# Interface chemistry of a nanobody designed against a DUF3343 protein

The target is a DUF3343 domain-containing protein from Tissierellia, represented by this sequence: MREEKYYIVILESKNHAVQLIYILENLGYKRFRLISAPCQIRAGCDFGIEFKNLSDLKIIKNETNRLNTKIKGIYSIERKNKKKIIRKLNHLI

The binder is a 124-residue nanobody (VHH), which begins as: DVQLVESGGGLVQAGGSLRLSCAASGFTIGTVYAYWGRQAPGKGREWVSGIEGNSGSTAYASSVKGRFTISRDNAKNTLYLQMNNLKPEDTALYYCARVVLISPSPDEVYEVHWGQGTQVTVSS

A model of the two together, with the target as the first chain:
């Protein structure tokens, strides 16, 4: 956990996030997780898709497009020693 | 220097109540997003409840909604978590945190600071 880095995609709605995780699991992907996020930046949570490799964003974007929905936000989360850095990656949307 | 010091944890019977405190120093609690999180043994960290800075808007994890209440006292620079109807599954190390925006562009960058935590143990 000291230098763990991961990413979260937030979709337009909670229902779309649930649909997307179901689709990814049916396609055989086991490395995506449904989580509540980003509660650490503001009061309240959406549902998000957690993943570890930024290269997997392509898979998420493809399946999001097939659902005819949009990505609302992309975040990176990194913990180094006692510091936690959260980035909203606006440039990737 | 930024510090967050939690207190008020302890051993309590199921159905009981505890009030946690988080004394803040080096910043003003009422101007930042602050939250309580918890970590049960052998499990990951769980967000429990948060309170917005100036607006004071609150939110709760579904597992604690209706039982826990987040609040703050700006005169004492202190964040609180009132925990009622406690259950064994609430057993965890509880910690408070604050969030600061350190860069607004081109991407938004936030830094999270945490306290050491206070242990809550709920026996059945």
């Amino acid at each position: 956990m000291r230098e763990e880095k991961y990413y979260i995609v937030i979709l337009e709605s909670k229902n779309h996030a649930v649909q997307l995780i179901y689709i990814l699991e049916n396609l055989g992907y086991k490395r995506f997780r449904l989580i509540s996020a980003p509660c650490q930046i503001r009061a309240g949570c959406d549902f998000g898709i957690e993943f570890k490799n930024l290269s997997d964003l392509k898979i998420i974007k493809n399946e999001t497009n097939r659902l005819n929905t949009k990505i609302k936000g992309i975040y990176s989360i990194e913990r180094k020693n006692k510091k936690k850095i959260i980035r909203k990656l606006n440039h990737l949307i | 220097d930024v510090q967050l010091v939690e207190s008020g944890g302890g051993l309590v019977q199921a159905g009981g109540s505890l009030r946690l405190s988080c004394a803040a120093s080096g910043f003003t609690i009422g101007t930042v997003y602050a939250y309580w999180g918890r970590q049960a043994p052998g499990k990951g960290r769980e967000w429990v409840s948060g309170i917005e800075g100036n607006s004071g808007s609150t939110a709760y994890a579904s597992s604690v909604k209706g039982r826990f209440t987040i609040s703050r006292d700006n005169a004492k620079n202190t964040l609180y978590l009132q925990m009622n109807n406690l259950k064994p599954e609430d057993t965890a190390l509880y910690y408070c945190a604050r969030v600061v925006l350190i860069s607004p562009s081109p991407d938004e960058v936030y830094e999270v600071h945490w306290g050491q935590g206070t242990q809550v143990t709920v026996s059945s």

Residues are numbered sequentially along each chain, without an antibody numbering scheme. All structures and binding outcomes described here are computed, not measured.

The site has two parts. A target loop, Cys39 to Cys45, rests against the binder's Tyr33 and Tyr35 (CDR1), Trp47 (framework), and Glu52 and Ala59 (CDR2). A target strand and its continuation, Lys83 to His91, run alongside CDR3. Here the binder's Glu108, Tyr110 and Val112 pair through backbone hydrogen bonds with the target's Lys88, Ile86 and Lys84, respectively, as neighbouring strands do in a β-sheet.

All mutations are in the binder, and each variant is made from, and compared with, the best design so far.

## CDR3 along the target strand, and the margin of CDR2

The first variant has glutamine in place of Pro106, a CDR3 residue that only grazes the target's Asn90. It is predicted to impair binding severely and is discarded. No reliable pose emerges for the complex. So slight a contact cannot explain the loss, though this version of CDR3 may depend on proline's rigidity.

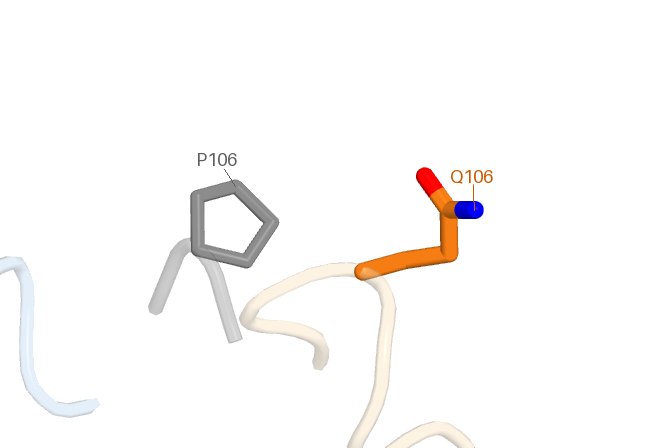
Glutamine (orange) in place of Pro106 (gray), with the variant laid onto the earlier pose; target residues, blue in other close-ups, are too distant to be drawn. The close-ups each come from a single predicted structure, whose polar contacts are dashed; only those that persist from model to model count as bonds in the text.

The next variant combines alanine in place of Gly53 in CDR2 with aspartate in place of Ser103 in CDR3. Neither original residue touches the target consistently. The pair is predicted to improve binding, and both mutations are carried forward. The new residues also lack lasting contacts, so any explanation is indirect. Alanine may stiffen its loop, or aspartate may complement the lysine- and arginine-rich target strand, but their contributions cannot be separated.

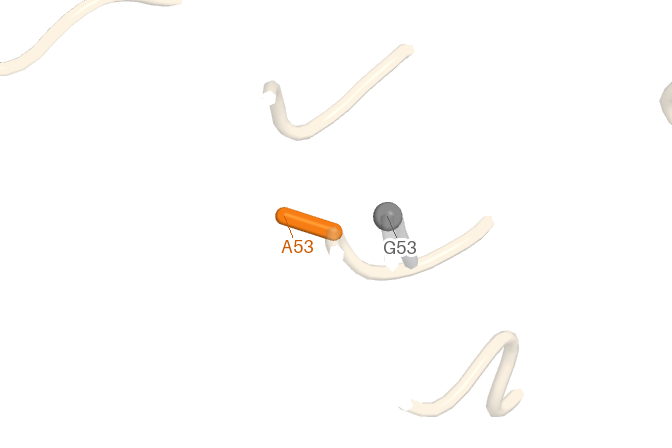
Alanine in place of Gly53, with no target residue near enough to show.

Aspartate in place of Glu108 and isoleucine in place of Val112 come together. Glu108 pairs with and packs against the target's Lys88, while Val112 does the same with the target's Lys84 and also touches its Ile86. Predicted binding is greatly impaired, and neither mutation is kept. The binder can no longer be placed with confidence. Both exchanges look conservative, but aspartate favors strand geometry less than glutamate does, and isoleucine needs more room than valine, so either could upset the pairing.

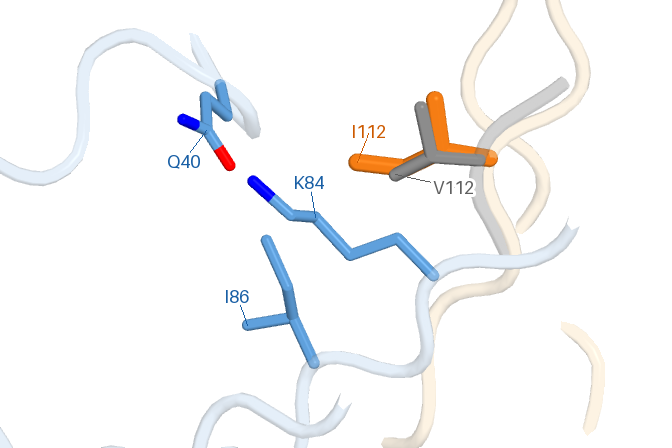
Isoleucine in place of Val112, with the target's Gln40, Lys84 and Ile86.

## Around the target loop

Threonine in place of Val99 alters the start of CDR3, where valine lies against the target's Ile41. This mutation is predicted to improve binding and joins the best design so far. Threonine retains that contact, packs against the target's Gln40 and hydrogen-bonds to its backbone. Elsewhere, the binder's Trp47 gains contact with the target's Gly44, and the binder's His113 with the target's Lys83. The likely advantage is that threonine offers a hydroxyl to the loop backbone while occupying nearly the same space as valine.

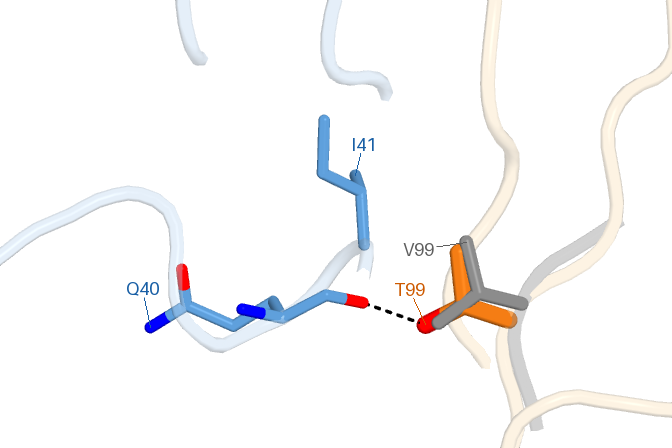
Threonine in place of Val99, beside the target's Gln40 and Ile41.

In CDR2, leucine in place of Ser57 enlarges a residue that just brushes the target's Ala43. Predicted binding is essentially unchanged, and serine stays. Leucine makes the same marginal contact, which suggests that it finds little surface to cover.

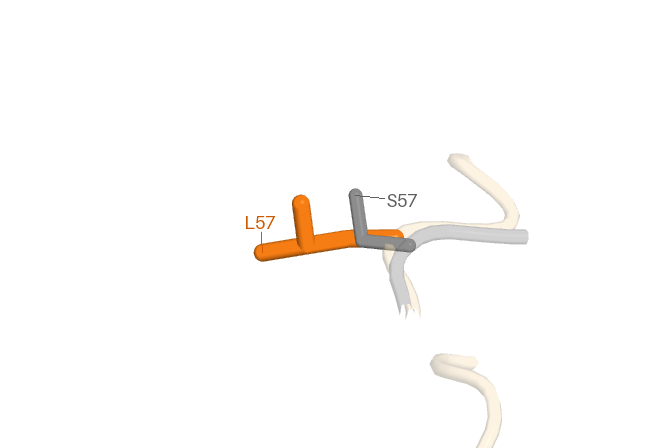
Leucine in place of Ser57, with no target residue within drawing range.

## The flank of the loop and the end of the strand

One variant spans both parts of the site, with lysine in place of Ala59 and proline in place of Val109. The alanine rests on the target's Ala43, and the valine on its Arg87. The combination is predicted to impair binding and is dropped. Both new residues keep those partners, but other contacts shift. The binder's Asp107 and Glu108 gain salt bridges to the target's Arg87 and Lys88, while the binder's Tyr33 and Thr99 lose packing against the target's Cys39 and Ile41. Lysine may crowd the loop, or proline may distort the CDR3 strand. In either case, added salt bridges do not guarantee a better design.

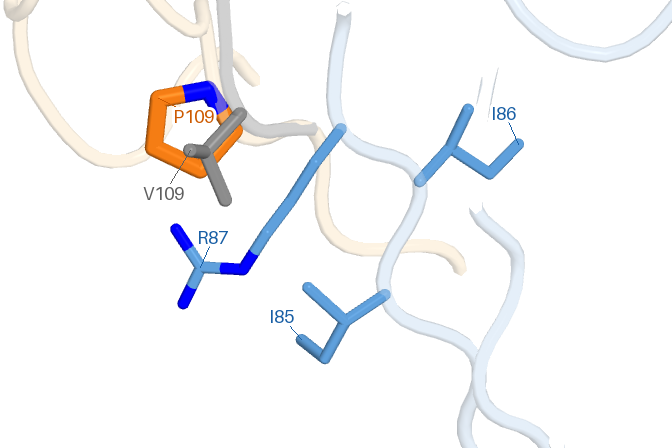
Proline in place of Val109, opposite the target's Ile85, Ile86 and Arg87.

Leucine in place of Asp107 changes a residue that lies against the target's Lys88, Leu89 and His91. The aspartate hydrogen-bonds to the target backbone at Asn90 and His91, and to the His91 side chain. The mutation is predicted to impair binding, so aspartate remains. Leucine keeps only the packing against His91, and a salt bridge gained between the binder's Glu108 and the target's Lys88 does not make up the difference. The probable cause is that a hydrocarbon side chain cannot accept hydrogen bonds.

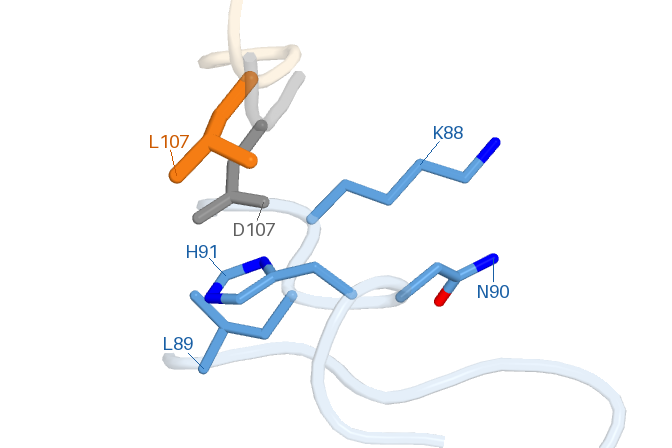
Leucine in place of Asp107, with the target's Lys88, Leu89, Asn90 and His91.

Nearby, glycine in place of Ser105 removes a side chain that has no persistent contact with the target. Predicted binding improves, and the glycine is retained. It makes no lasting contact either, and packing is actually lost between the binder's Tyr33 and the target's Cys39, and between the binder's Tyr110 and the target's Ile86. The contacts therefore do not explain the gain. Glycine may allow CDR3 to turn with less strain.

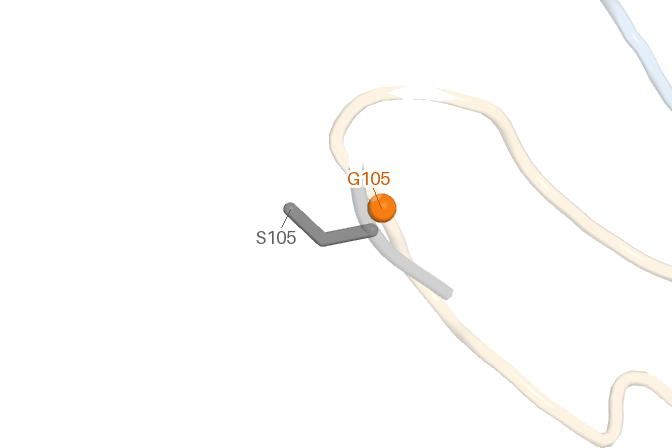
Glycine in place of Ser105, with no target residue close enough to appear.

Valine in place of Pro106 is then paired with threonine in place of Asp107. In the best design so far, the proline backbone hydrogen-bonds to the target's Asn90, and the aspartate holds its bonds to the target's Asn90 and His91. The variant is predicted to impair binding sharply and is set aside. Valine merely skims the target's Lys88, and threonine has only glancing contacts with its Arg87, Lys88, Leu89 and His91. Loss of the hydrogen bonds is a plausible cause, although neither mutation can be singled out.

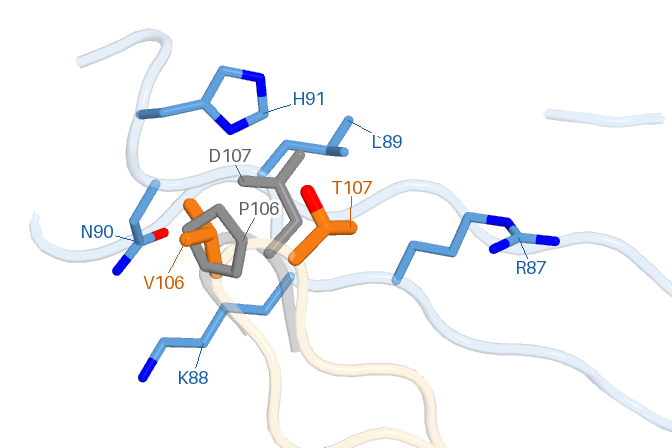
Valine in place of Pro106 and threonine in place of Asp107, near the target's Arg87 to His91.

## Side chains facing the loop and the strand

Arginine in place of Tyr33 changes a CDR1 residue that lies across the target loop from Gln40 to Ala43 and hydrogen-bonds to its backbone at Cys39 and Arg42. A large impairment of binding is predicted, and tyrosine is kept. Arginine engages only the target's Ile41, through packing and a hydrogen bond to the backbone, and the binder's Thr99 loses its contact with that residue. A flexible, charged chain apparently cannot reproduce the broad ring and fixed hydroxyl of tyrosine.

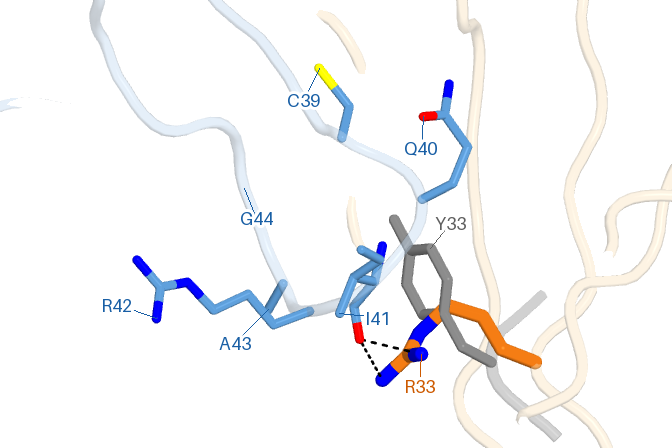
Arginine in place of Tyr33, against the target loop from Cys39 to Gly44.

Another variant carries asparagine in place of Gly50 in CDR2 and isoleucine in place of Val109. The glycine scarcely reaches the target's Ala43, and the valine sits against its Arg87. Together the mutations are predicted to impair binding, and neither is adopted. Asparagine now packs against Ala43 and isoleucine keeps the Arg87 contact, but the binder's Trp47 loses its hydrogen bond to the target backbone at Cys39. Added bulk at position 50 may displace the loop, though isoleucine could also contribute.

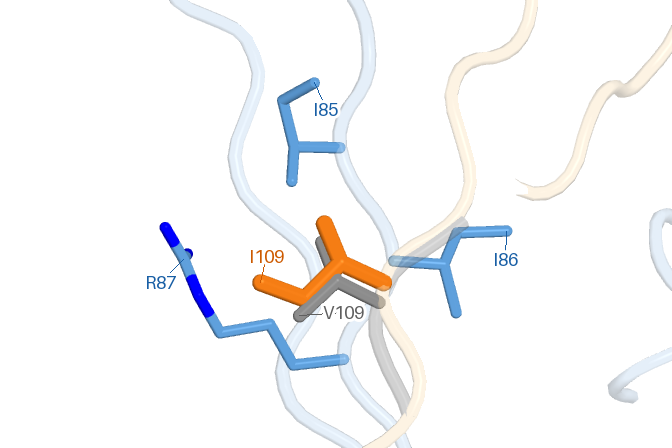
Isoleucine in place of Val109, alongside the target's Ile85, Ile86 and Arg87.

Glutamate in place of Asp107 lengthens the side chain that touches the target's Leu89 and bonds to its Asn90 and His91. This is predicted to impair binding severely, and aspartate again stays. Glutamate forms a salt bridge with the target's Arg87 and still bonds to the His91 side chain, but the bonds to the target backbone disappear, as does the bond from the binder's Pro106 to Asn90. Taken with the leucine and threonine variants, this suggests that the site needs a carboxylate at precisely aspartate's reach.

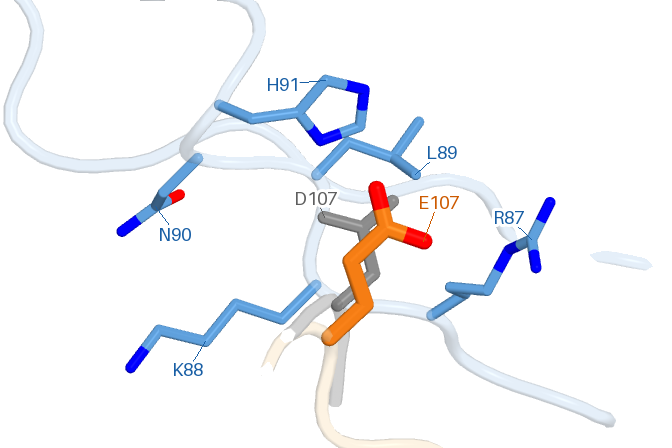
Glutamate in place of Asp107, with the target segment from Arg87 to His91.

## The rim of the interface

Glutamine in place of Pro106 now recurs, in a design where the proline backbone bonds to the target's Asn90. Predicted binding stays about the same, and proline is retained. Glutamine preserves that bond, which needs no particular side chain, and adds packing against the target's His91. The same mutation is very damaging in the starting design, so its effect evidently depends on the mutations acquired since. The adjacent Gly105 is a plausible reason, but no variant isolates its role in this tolerance.

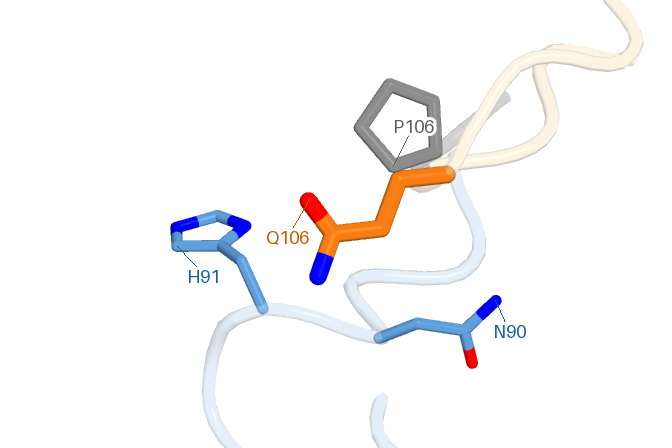
Glutamine in place of Pro106, next to the target's Asn90 and His91.

Glycine in place of Asn54, a CDR2 residue without a regular target partner, is next combined with glutamine in place of Pro106, whose backbone bonds to the target's Asn90. The predicted effect on binding is neutral, and neither mutation is carried forward. Glutamine again keeps that bond and touches the target's His91, while glycine gains no stable contact. Both positions appear tolerant of these exchanges in this background.

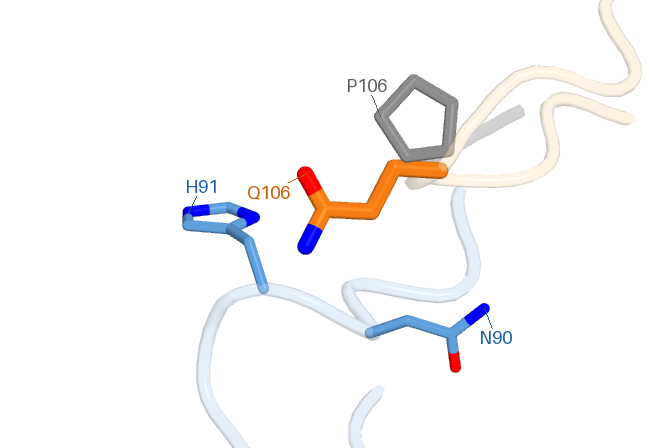
Glutamine in place of Pro106 in the double variant, with the target's Asn90 and His91.

In CDR1, isoleucine in place of Thr31 changes another residue with no sustained contact. The variant is predicted to leave binding much as it is, so threonine remains. Isoleucine does not engage the target either, and its extra hydrophobic surface presumably goes unused.

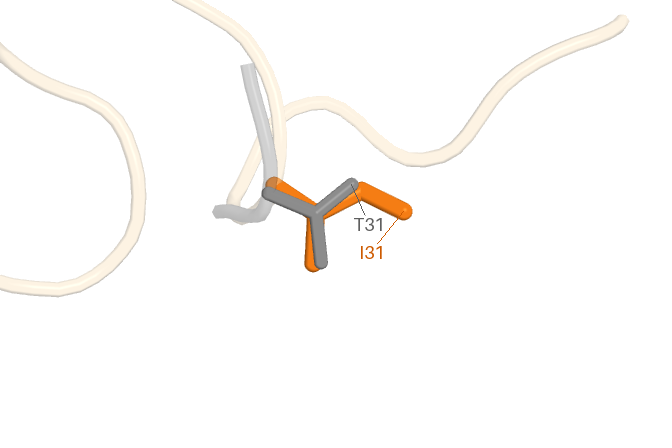
Isoleucine in place of Thr31, with no target residue near enough to be drawn.

## Where the target loop meets the strand

Histidine in place of Thr99 puts a ring where threonine packs against the target's Gln40 and Ile41 and bonds to the Gln40 backbone. It is predicted to impair binding greatly and is rejected. Histidine keeps the hydrogen bond and the Ile41 contact, but trades packing against Gln40 for the target's Ile86. Around it, the binder's Tyr33 loses its bond to the target's Arg42, and the binder's Trp47 and Tyr110 lose contact with the target's Gly44 and Ile41, respectively. A new salt bridge from the binder's Glu52 to Arg42 does not compensate. Position 99 thus seems to need small size as well as polarity, with a ring displacing neighbouring contacts.

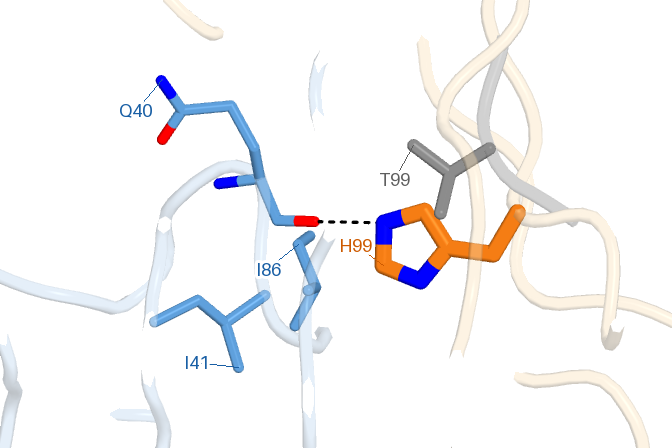
Histidine in place of Thr99, among the target's Gln40, Ile41 and Ile86.

Serine in place of Tyr110 changes a residue that links both parts of the site, lying against the target's Ile41 while pairing with the backbone of its Ile86. Predicted binding is severely impaired, and tyrosine is kept. The variant yields no dependable model of the complex. Serine could in principle make the same backbone bond, so the missing ring is the likely cause, through lost packing or a less stable CDR3 strand.

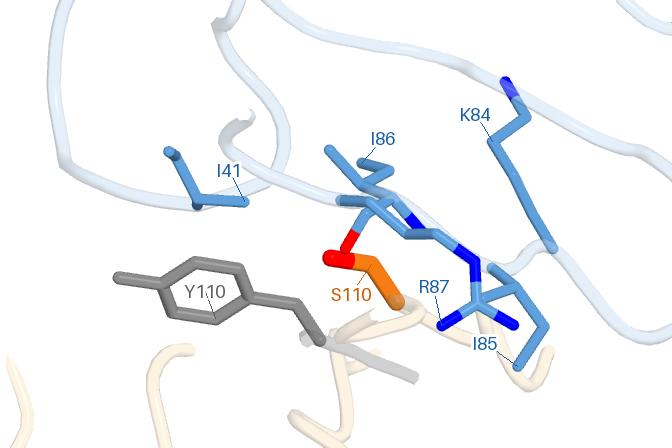
Serine in place of Tyr110, with the variant laid onto the earlier pose beside the target's Ile41 and Lys84 to Arg87.

## The interface as a whole

The best design overall has alanine in place of Gly53, threonine in place of Val99, aspartate in place of Ser103 and glycine in place of Ser105. It is predicted to bind far better than the starting design, and its interface is modelled with confidence.

Its sequence is: DVQLVESGGGLVQAGGSLRLSCAASGFTIGTVYAYWGRQAPGKGREWVSGIEANSGSTAYASSVKGRFTISRDNAKNTLYLQMNNLKPEDTALYYCARTVLIDPGPDEVYEVHWGQGTQVTVSS

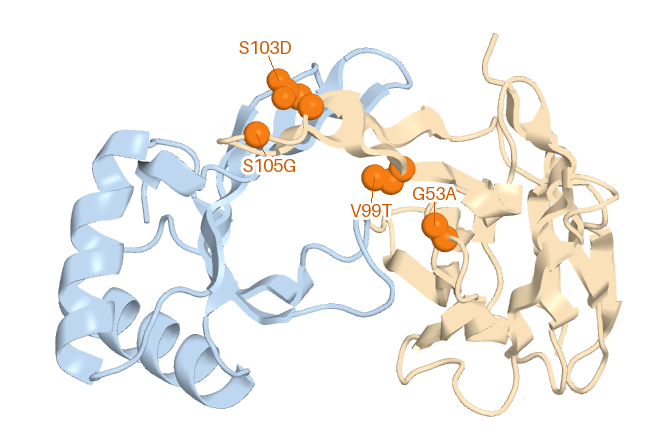
The whole final complex, with the target in pale blue, the binder in pale orange and the side chains that differ from the start as orange spheres.

The predictions favor a binder that satisfies the target's exposed backbone in both parts of the site. Against the target loop, they favor tyrosine at binder position 33 and a compact hydroxyl-bearing residue, threonine, at 99, with Trp47 keeping its hydrogen bond. Along the target strand, they favor undisturbed pairing by the binder's Glu108, Tyr110 and Val112, an aromatic ring at 110 to reach the loop, and the short carboxylate of Asp107 to hold the target's Asn90 and His91. Away from direct contact, they favor glycine at binder position 105 and the combination of Ala53 and Asp103.

The changes to avoid are arginine at 33, a bulky ring at 99, a longer or nonpolar side chain at 107, and a small one at 110. Changes at 50, 59, 108, 109 and 112 call for caution, although they are tested only in pairs, and larger hydrophobic residues at 31 and 57 offer no predicted gain. Throughout, the predictions favor close fit and hydrogen bonds to the target backbone over salt bridges gained at their expense.